# Nanobody substitutions against a zinc-finger domain protein

Target, a transcription factor zinc-finger domain-containing protein from unclassified Elusimicrobiota: MAHCPKCRVIELEEFDSEKGIKLDQCPECGGRWFDMGELEKSSAHPEKVAQAKIDGPLRPRETDRNCPRCDRAMLNAGFISEFLRADLCQDGHGLWLDKHELHLVDKLLAE

Starting nanobody (VHH): EVQLVESGGGLVQAGESLRLSCAASGSISSAIEIGWYRQPPGKQREGVAAIFSIGLKRYAESVKGRFAISKANAKNTVYLQMNSLRPEDTAVYYCKVQVRMVNYWGQGTQVTVSS

The predicted pose of the binder on its target:
């Protein structure tokens, strides 16, 4: 069972997104985990999302939050914008978004 | 295509204020992010402040409480009010607009803060 990177002891809950993609969300803090490729599949424009991720981690910082797949420390960084922060698994398993980032990301992915 | 022109930069003393303006050639009402970035001498460009399409404003930690970003959609203009300026705020300041995952940048305006 995967644990929330923010709340640590809270298990992530799987849910079905509107696009039929199974995503993981923390029931306590509301943050969301996207496995590799899931952010792109959630987008109306997956090629544009892939290009933004290729532009790379913006202003990266070390964090004490661990990847829910491999339990290694992640990298906190901007993606798309340096003001839009995510925790990135350095082994490429996926990324974590806090609740307050999700509203903006959901809008970006729909457009 | 969006073209951006910054203005309002200059030389000021520490503790003084400046207001930067960025005029856009196209509508910025659909922009996902509108922001200000700066490049200090000999350093990489860094984010200063941004407004996102949902109305959320974000600031670099070093400028919180001193700088304020705003926009006037009817004028296609974004502003940066810079108060309590410090020598470390010296930089070329750039306006940025992101539309449909494409970033548009202005050419920059110099801000120099003397001690």
């Amino acid at each position: 069972m995967a644990h929330c990177p923010k709340c640590r002891v809270i298990e992530l809950e799987e849910f079905d997104s509107e696009k039929g993609i199974k995503l993981d969300q923390c029931p306590e803090c509301g943050g969301r985990w996207f496995d590799m490729g899931e952010l792109e599949k959630s987008s109306a424009h997956p090629e544009k999302v892939a290009q933004a991720k290729i532009d790379g981690p913006l202003r990266p910082r070390e964090t004490d939050r661990n990847c829910p797949r491999c339990d290694r420390a992640m990298l906190n960084a901007g993606f798309i914008s340096e003001f839009l922060r995510a925790d990135l698994c350095q082994d490429g398993h996926g990324l974590w978004l806090d609740k307050h980032e999700l509203h903006l990301v959901d809008k970006l992915l729909a457009e | 295509e969006v073209q951006l022109v910054e203005s309002g930069g200059g030389l000021v003393q520490a503790g003084e204020s400046l207001r930067l303006s960025c005029a856009a050639s196209g509508s910025i009402s659909s922009a996902i992010e509108i922001g200000w970035y700066r490049q200090p001498p000999g350093k990489q460009r860094e984010g200063v402040a941004a407004i996102f399409s949902i109305g959320l404003k974000r600031y670099a930690e070093s400028v919180k409480g001193r700088f304020a970003i705003s926009k006037a959609n009817a004028k296609n203009t974004v502003y940066l009010q810079m108060n309590s300026l410090r020598p470390e705020d010296t930089a070329v300041y750039y306006c940025k607009v992101q539309v449909r995952m494409v970033n548009y940048w202005g050419q920059g305006t110099q801000v120099t803060v003397s001690s």

Numbering is sequential along each chain, not by an antibody scheme. All structures and effects on binding are computed predictions, not laboratory measurements.

The site combines a target loop around S81–F83 with a helical stretch from E101 to L108. Binder Y37, A50, F52 and R58 surround target F83, while binder E33 and the G47 backbone hydrogen-bond to target S81 and E82, respectively. Binder R58 also bonds to the target F83 backbone and forms a salt bridge with target E101. Binder I32, F52 and I54 rest on the helix, and binder M101 reaches target K48.

Substitutions always refer to the binder. Each candidate is built on the parent sequence, the best design so far, and replaces it only if predicted to be better.

## 1. I54->T/L56->T/Q98->L

If I54->T/L56->T/Q98->L is applied, it is predicted to come out far ahead of the starting sequence, and all three carry forward. In CDR2, the smaller, polar T54 keeps target L104 and K107 but releases H103. Position 56 has no stable contact before or after, and CDR3 position 98 still only grazes target I80. Binder M101 picks up target Q51. These small shifts do not explain so large a gain.

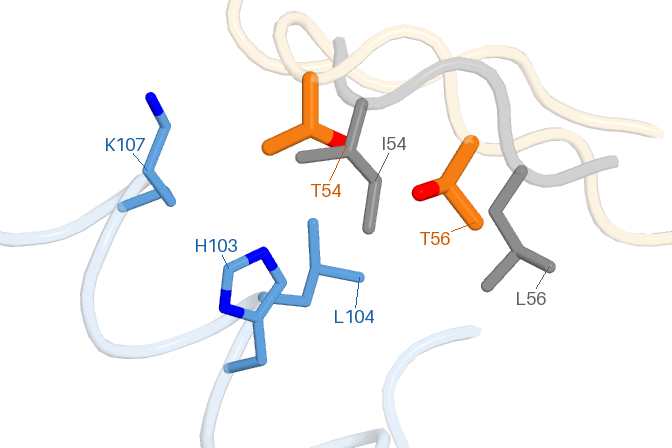
I54->T and L56->T near target H103, L104 and K107, with old side chains gray, new ones orange and target residues blue. Throughout, dashed lines are the polar contacts of just the one model drawn; some don't hold up in repeat predictions, and the text doesn't count them.

## 2. S30->T/T54->A

Consider S30->T/T54->A. Relative to the parent sequence, predicted affinity is lowered. CDR1 position 30 stays off the target. A54 gives up target L104 and K107 and merely brushes H103, while binder F52 trades target S81 and L108 for L84. Alanine may be too short to rest on the helix, and a new hydrogen bond from binder S53 to target K107 apparently does not compensate.

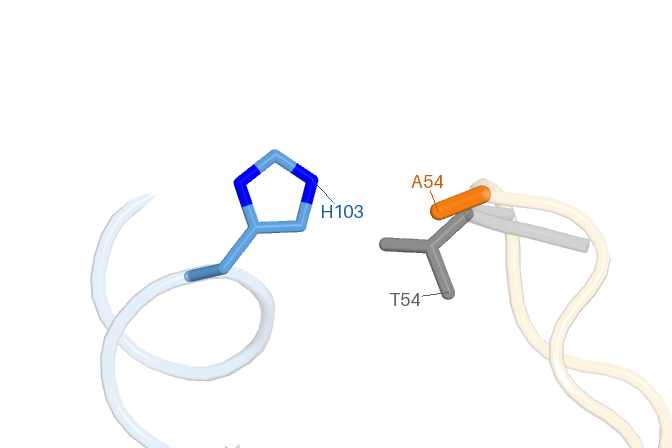
T54->A near target H103, with the old binder laid onto the new pose.

## 3. I32->F

Here I32->F raises predicted binding and joins the parent sequence. In CDR1, isoleucine reaches only target L108, whereas phenylalanine spans L84, L104 and L108. The broad ring probably buries more of this leucine patch, linking loop and helix. Elsewhere, binder T54 picks up target H103, the binder R100 backbone bonds to target K48, and binder M101 shifts from target Q51 to V49.

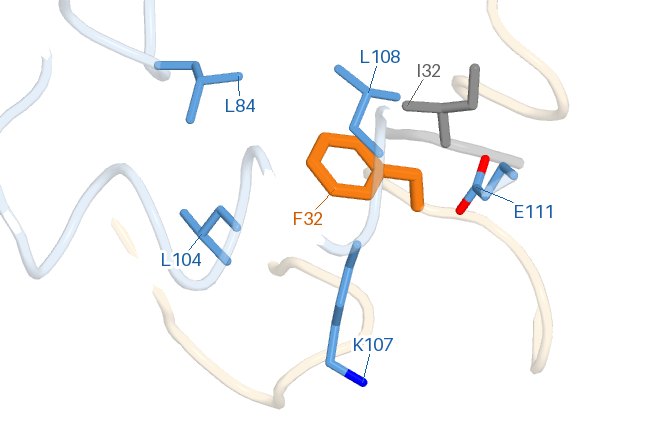
I32->F among target L84, L104, K107, L108 and E111.

## 4. E33->P/T54->R/R58->F

Relative to the parent sequence, E33->P/T54->R/R58->F seems to strongly disfavor complex formation in the model. No reliable pose emerges. Proline cannot reproduce E33's side-chain bond to target S81, phenylalanine lacks R58's charge, and R54 puts a cation where threonine lay against target K107. Any of these could contribute.

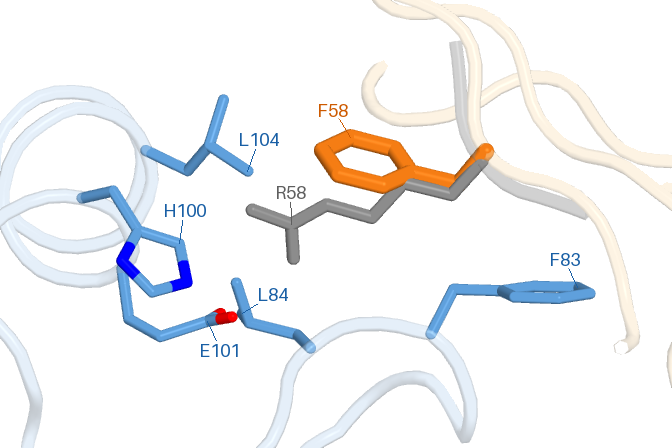
R58->F near target F83, H100 and E101, with the variant laid onto the earlier design's pose.

## 5. S53->I

If S53->I is applied, it is predicted to come out level with the parent sequence, which is kept. This CDR2 serine only skims target K107, and isoleucine finds no lasting partner. The added hydrophobic surface seems to have nothing to cover.

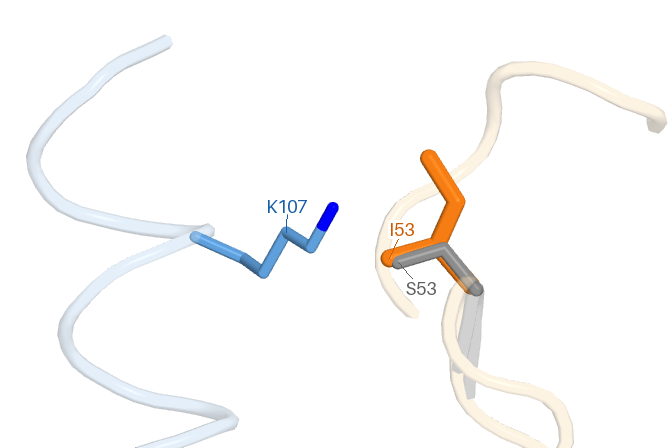
S53->I near target K107.

## 6. I34->P/S53->I/M101->F

Consider I34->P/S53->I/M101->F. Predicted affinity falls below that of the parent sequence. F101 retains methionine's partners, target K48, V49, I80 and L108, but binder R58 stops packing against target F83. S53->I is neutral alone and position 34 makes no stable contact. One possibility is that P34, lacking a backbone NH, disturbs the strand beside binder E33.

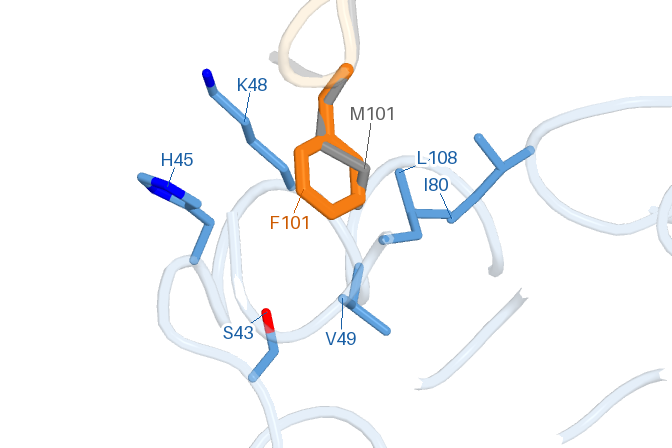
M101->F among target K48, V49, I80 and L108.

## 7. F52->M

Here F52->M keeps predicted binding about steady, and the parent sequence retains F52. Methionine covers target F83 and L104 as the ring does. This CDR2 position appears to need hydrophobic bulk more than aromaticity.

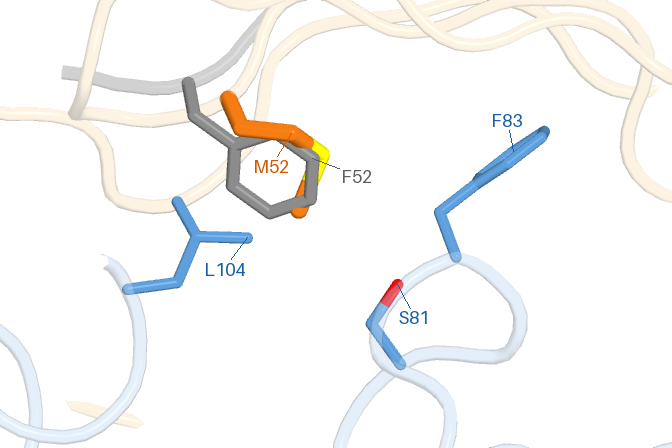
F52->M beside target S81, F83 and L104.

## 8. S53->Q/R58->H

Relative to the parent sequence, S53->Q/R58->H is predicted to disfavor complex formation sharply. Q53 only brushes target K107 and E111. H58 still lies against target F83 but loses both the bond to its backbone and the salt bridge with target E101. Histidine is shorter than arginine and mostly uncharged, making this CDR2 substitution the likelier cause.

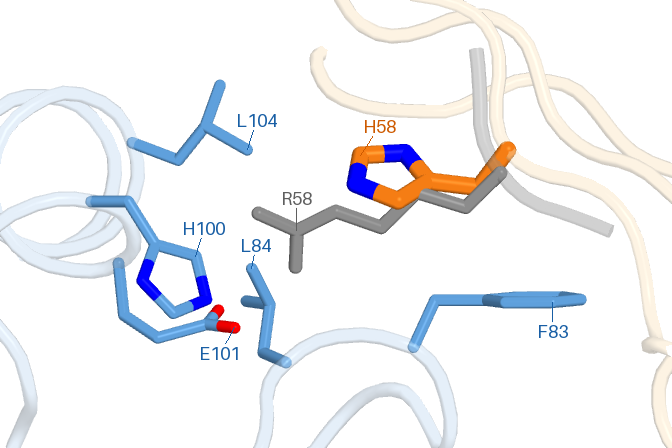
R58->H near target F83, H100 and E101.

## 9. E33->W/R58->H/R100->L

If E33->W/R58->H/R100->L is applied, it is expected to come out behind the parent sequence. The binder adopts a different pose. W33 bonds to the target K53 backbone and lies along target D55, G56 and P57, H58 meets target K53, and L100 loses the backbone bond to target K48. Removing the polar links of E33 and R58 may leave too little to hold the original orientation.

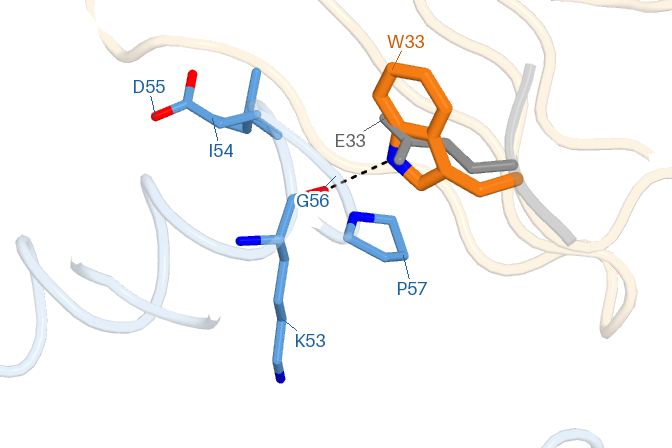
E33->W beside target K53 through P57, with the old binder laid onto the new pose.

## 10. T54->Q/Y59->I/R100->I

Consider T54->Q/Y59->I/R100->I. Modelled affinity is lowered relative to the parent sequence. Q54 loses threonine's contacts with target H103, L104 and K107. Position 59 remains marginal to target F83, while I100 keeps the backbone bond to target K48 and adds H45. The loss at 54 is the clearest suspect, suggesting that a long, flexible side chain settles poorly on this helix.

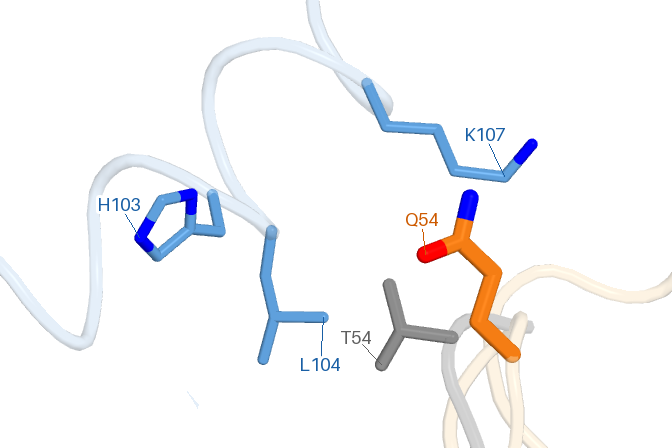
T54->Q near target H103, L104 and K107.

## 11. L98->N

Here L98->N lowers predicted binding. Leucine only grazes target I80, and asparagine has no stable contact. The wider effect is on binder F32, which leaves target L84 and L104 for I80, while binder T54 loses target H103. L98 may therefore help hold the ring in place, a role a smaller polar side chain fills poorly.

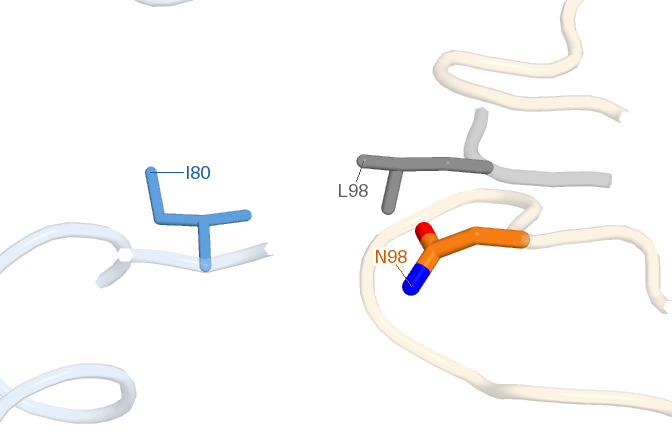
L98->N near target I80.

## 12. E33->R

Relative to the parent sequence, E33->R seems to strongly disfavor the modelled complex. No dependable pose is found. The CDR1 glutamate hydrogen-bonds to target S81, whereas arginine is longer, opposite in charge and a donor instead of an acceptor. This isolated substitution suggests that E33 helps seat the binder on the target loop.

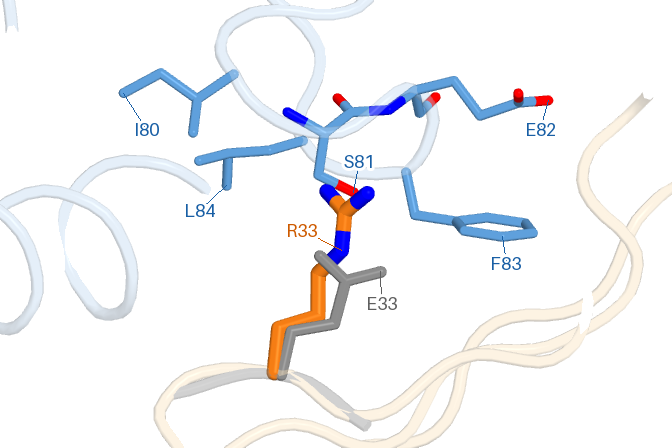
E33->R near target I80 through L84, with the variant laid onto the earlier design's pose.

## 13. I34->V/M101->L

If I34->V/M101->L is applied, it is predicted to come out ahead, and it becomes the parent sequence. L101 in CDR3 keeps target K48, V49 and L108 and exchanges I80 for A52. The binder R100 backbone bond moves from target K48 to E111. Leucine may suit this largely nonpolar surface, but V34, though off the target, could contribute through the fold.

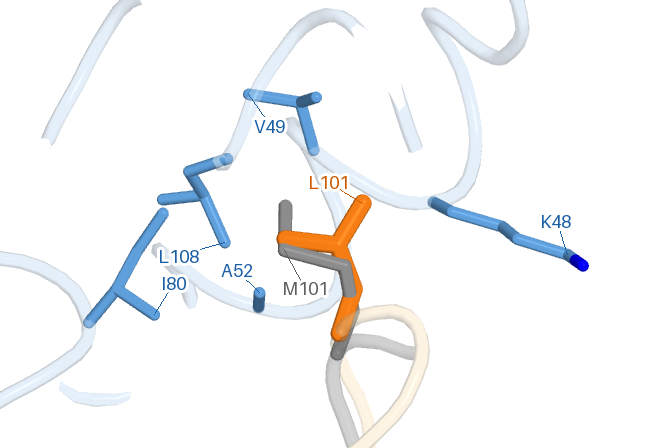
M101->L among target K48, V49, A52, I80 and L108.

## 14. F32->T/T56->V/Y59->F

Consider F32->T/T56->V/Y59->F. Against the parent sequence, computed affinity is lowered. T32 keeps target L108 but lets go of L84 and L104. V56 settles more closely on target L104, and F59 still only skims target F83. Uncovering the leucine patch probably outweighs the new contact, consistent with the earlier gain from phenylalanine.

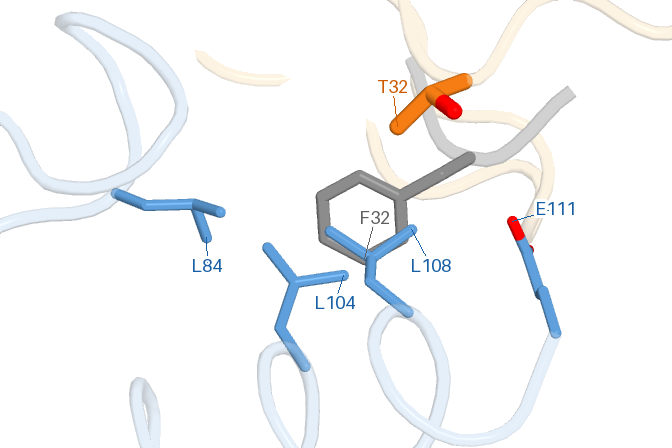
F32->T near target L84, L104, L108 and E111.

## 15. S30->R/F32->L/R58->Y

Here S30->R/F32->L/R58->Y lowers predicted binding by a wide margin. R30, like serine, only brushes target E111. L32 holds target L104 and L108 and adds K107, but misses L84. Y58 rests on target F83 without arginine's hydrogen bond or salt bridge. The latter two substitutions likely both cost, though their shares cannot be separated.

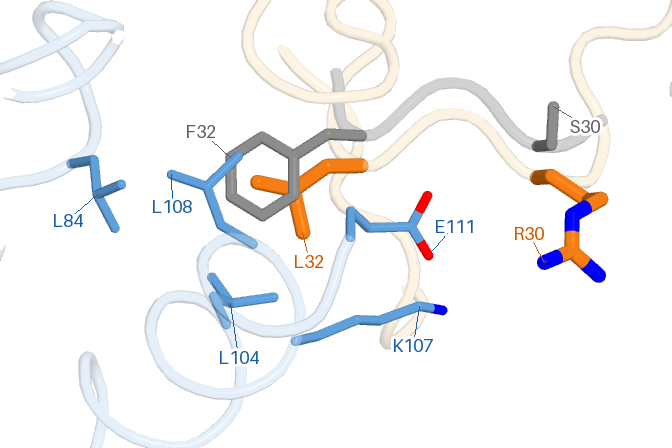
F32->L and S30->R near target L84, L104, K107, L108 and E111.

## 16. F52->A/T56->D

Relative to the parent sequence, F52->A/T56->D is predicted to disfavor complex formation heavily. A52 retains target L104 but no longer reaches F83, probably leaving a gap that methionine can fill. D56 loses threonine's faint contact with target H103 and L104, and its charge may also be unwelcome near target E101.

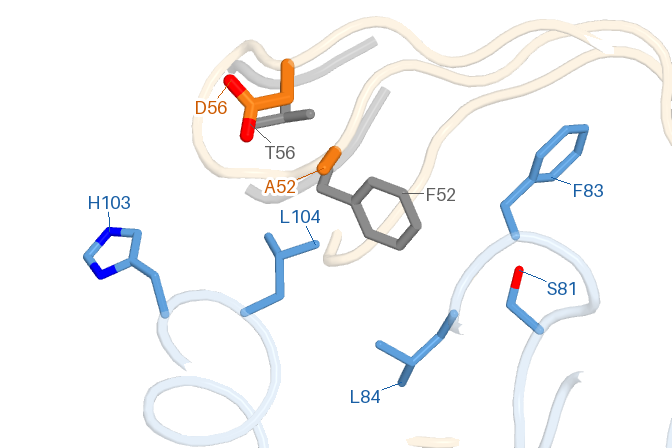
F52->A and T56->D near target F83, H103 and L104.

## 17. F32->W/S53->E/L98->I

If F32->W/S53->E/L98->I is applied, it is expected to come out behind the parent sequence. W32 keeps the leucine patch, adds target I80 and S81, and bonds to the target L104 backbone. E53 lies against target K107, and I98 stays marginal. These gains do not explain the decline, but CDR3 may be displaced: binder R100 loses target E111, and binder L101 loses target V49.

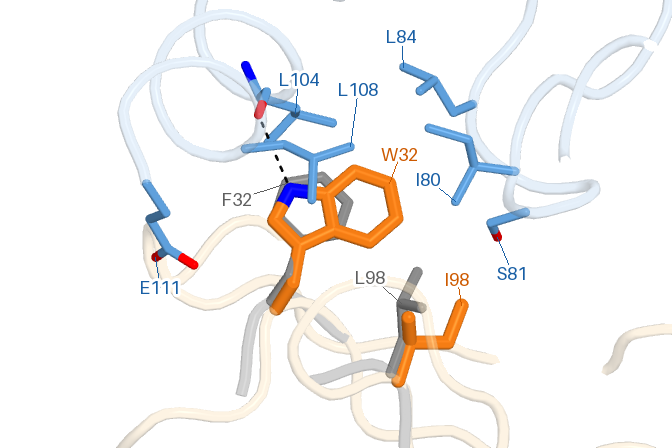
F32->W and L98->I near target I80, S81, L84, L104 and L108.

## 18. K57->I/V99->R/L101->W

Consider K57->I/V99->R/L101->W. Predicted affinity is raised relative to the parent sequence, and all three are kept. Positions 57 and 99 make no stable contact before or after. W101 retains target K48, V49 and L108, releases A52, and adds F79, I80 and L109. Binder R58 gains a bond to the target H100 backbone. Binder R45 bonds to target R59 as binder E46 loses its salt bridge there, and binder R100 loses target E111. The large indole plausibly covers this hydrophobic surface more fully, though no candidate isolates it.

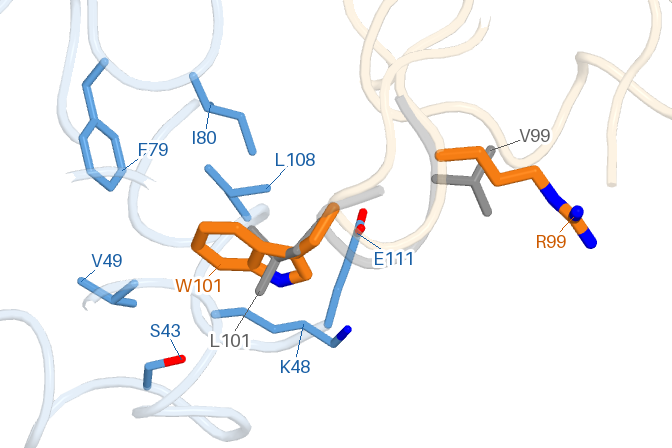
L101->W and V99->R near target K48, V49, F79, I80 and L108.

## The resulting design

Candidate 18 is the best overall, predicted to bind far better than the start, with a confidently modelled interface. It carries I32->F/I34->V/I54->T/L56->T/K57->I/Q98->L/V99->R/L101->W.

Final sequence: EVQLVESGGGLVQAGESLRLSCAASGSISSAFEVGWYRQPPGKQREGVAAIFSTGTIRYAESVKGRFAISKANAKNTVYLQMNSLRPEDTAVYYCKVLRRWVNYWGQGTQVTVSS

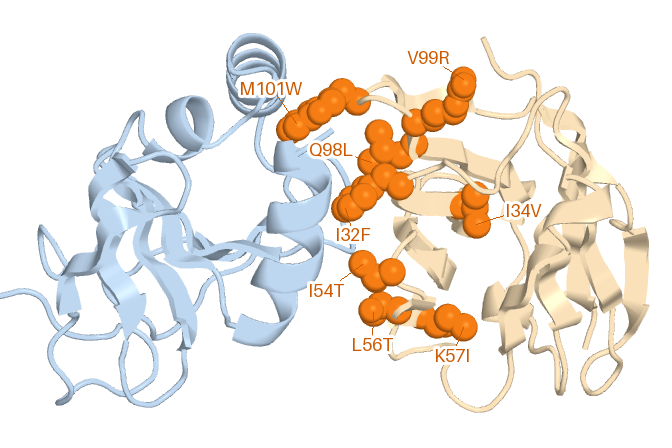
The final complex, with the target pale blue, the binder pale orange and side chains that differ from the start as orange spheres.

## What the target wants

The predictions favor hydrophobic coverage held in place by polar links. Binder E33 bonds to target S81, and binder R58 joins the target F83 and H100 backbones to E101. Every candidate replacing either fares worse, although only E33 is changed alone. Framework Y37, G47 and A50 line the target E82–F83 loop and are never varied.

For coverage, the predictions favor binder F32 over target L84, L104 and L108, phenylalanine or methionine at 52 against target F83, and nonpolar L98 beside target I80. Compact T54 suits the helix, where binder T56 ends up bonding to target H103. Leucine and then tryptophan at binder 101 accompany gains on the surface around target V49 and L108.

The predictions argue against reversing the charge at binder 33, replacing R58 with a ring, shrinking 32 or 52, and placing asparagine at 98. Extra contacts alone do not ensure better predicted binding, as the candidate carrying W32 shows.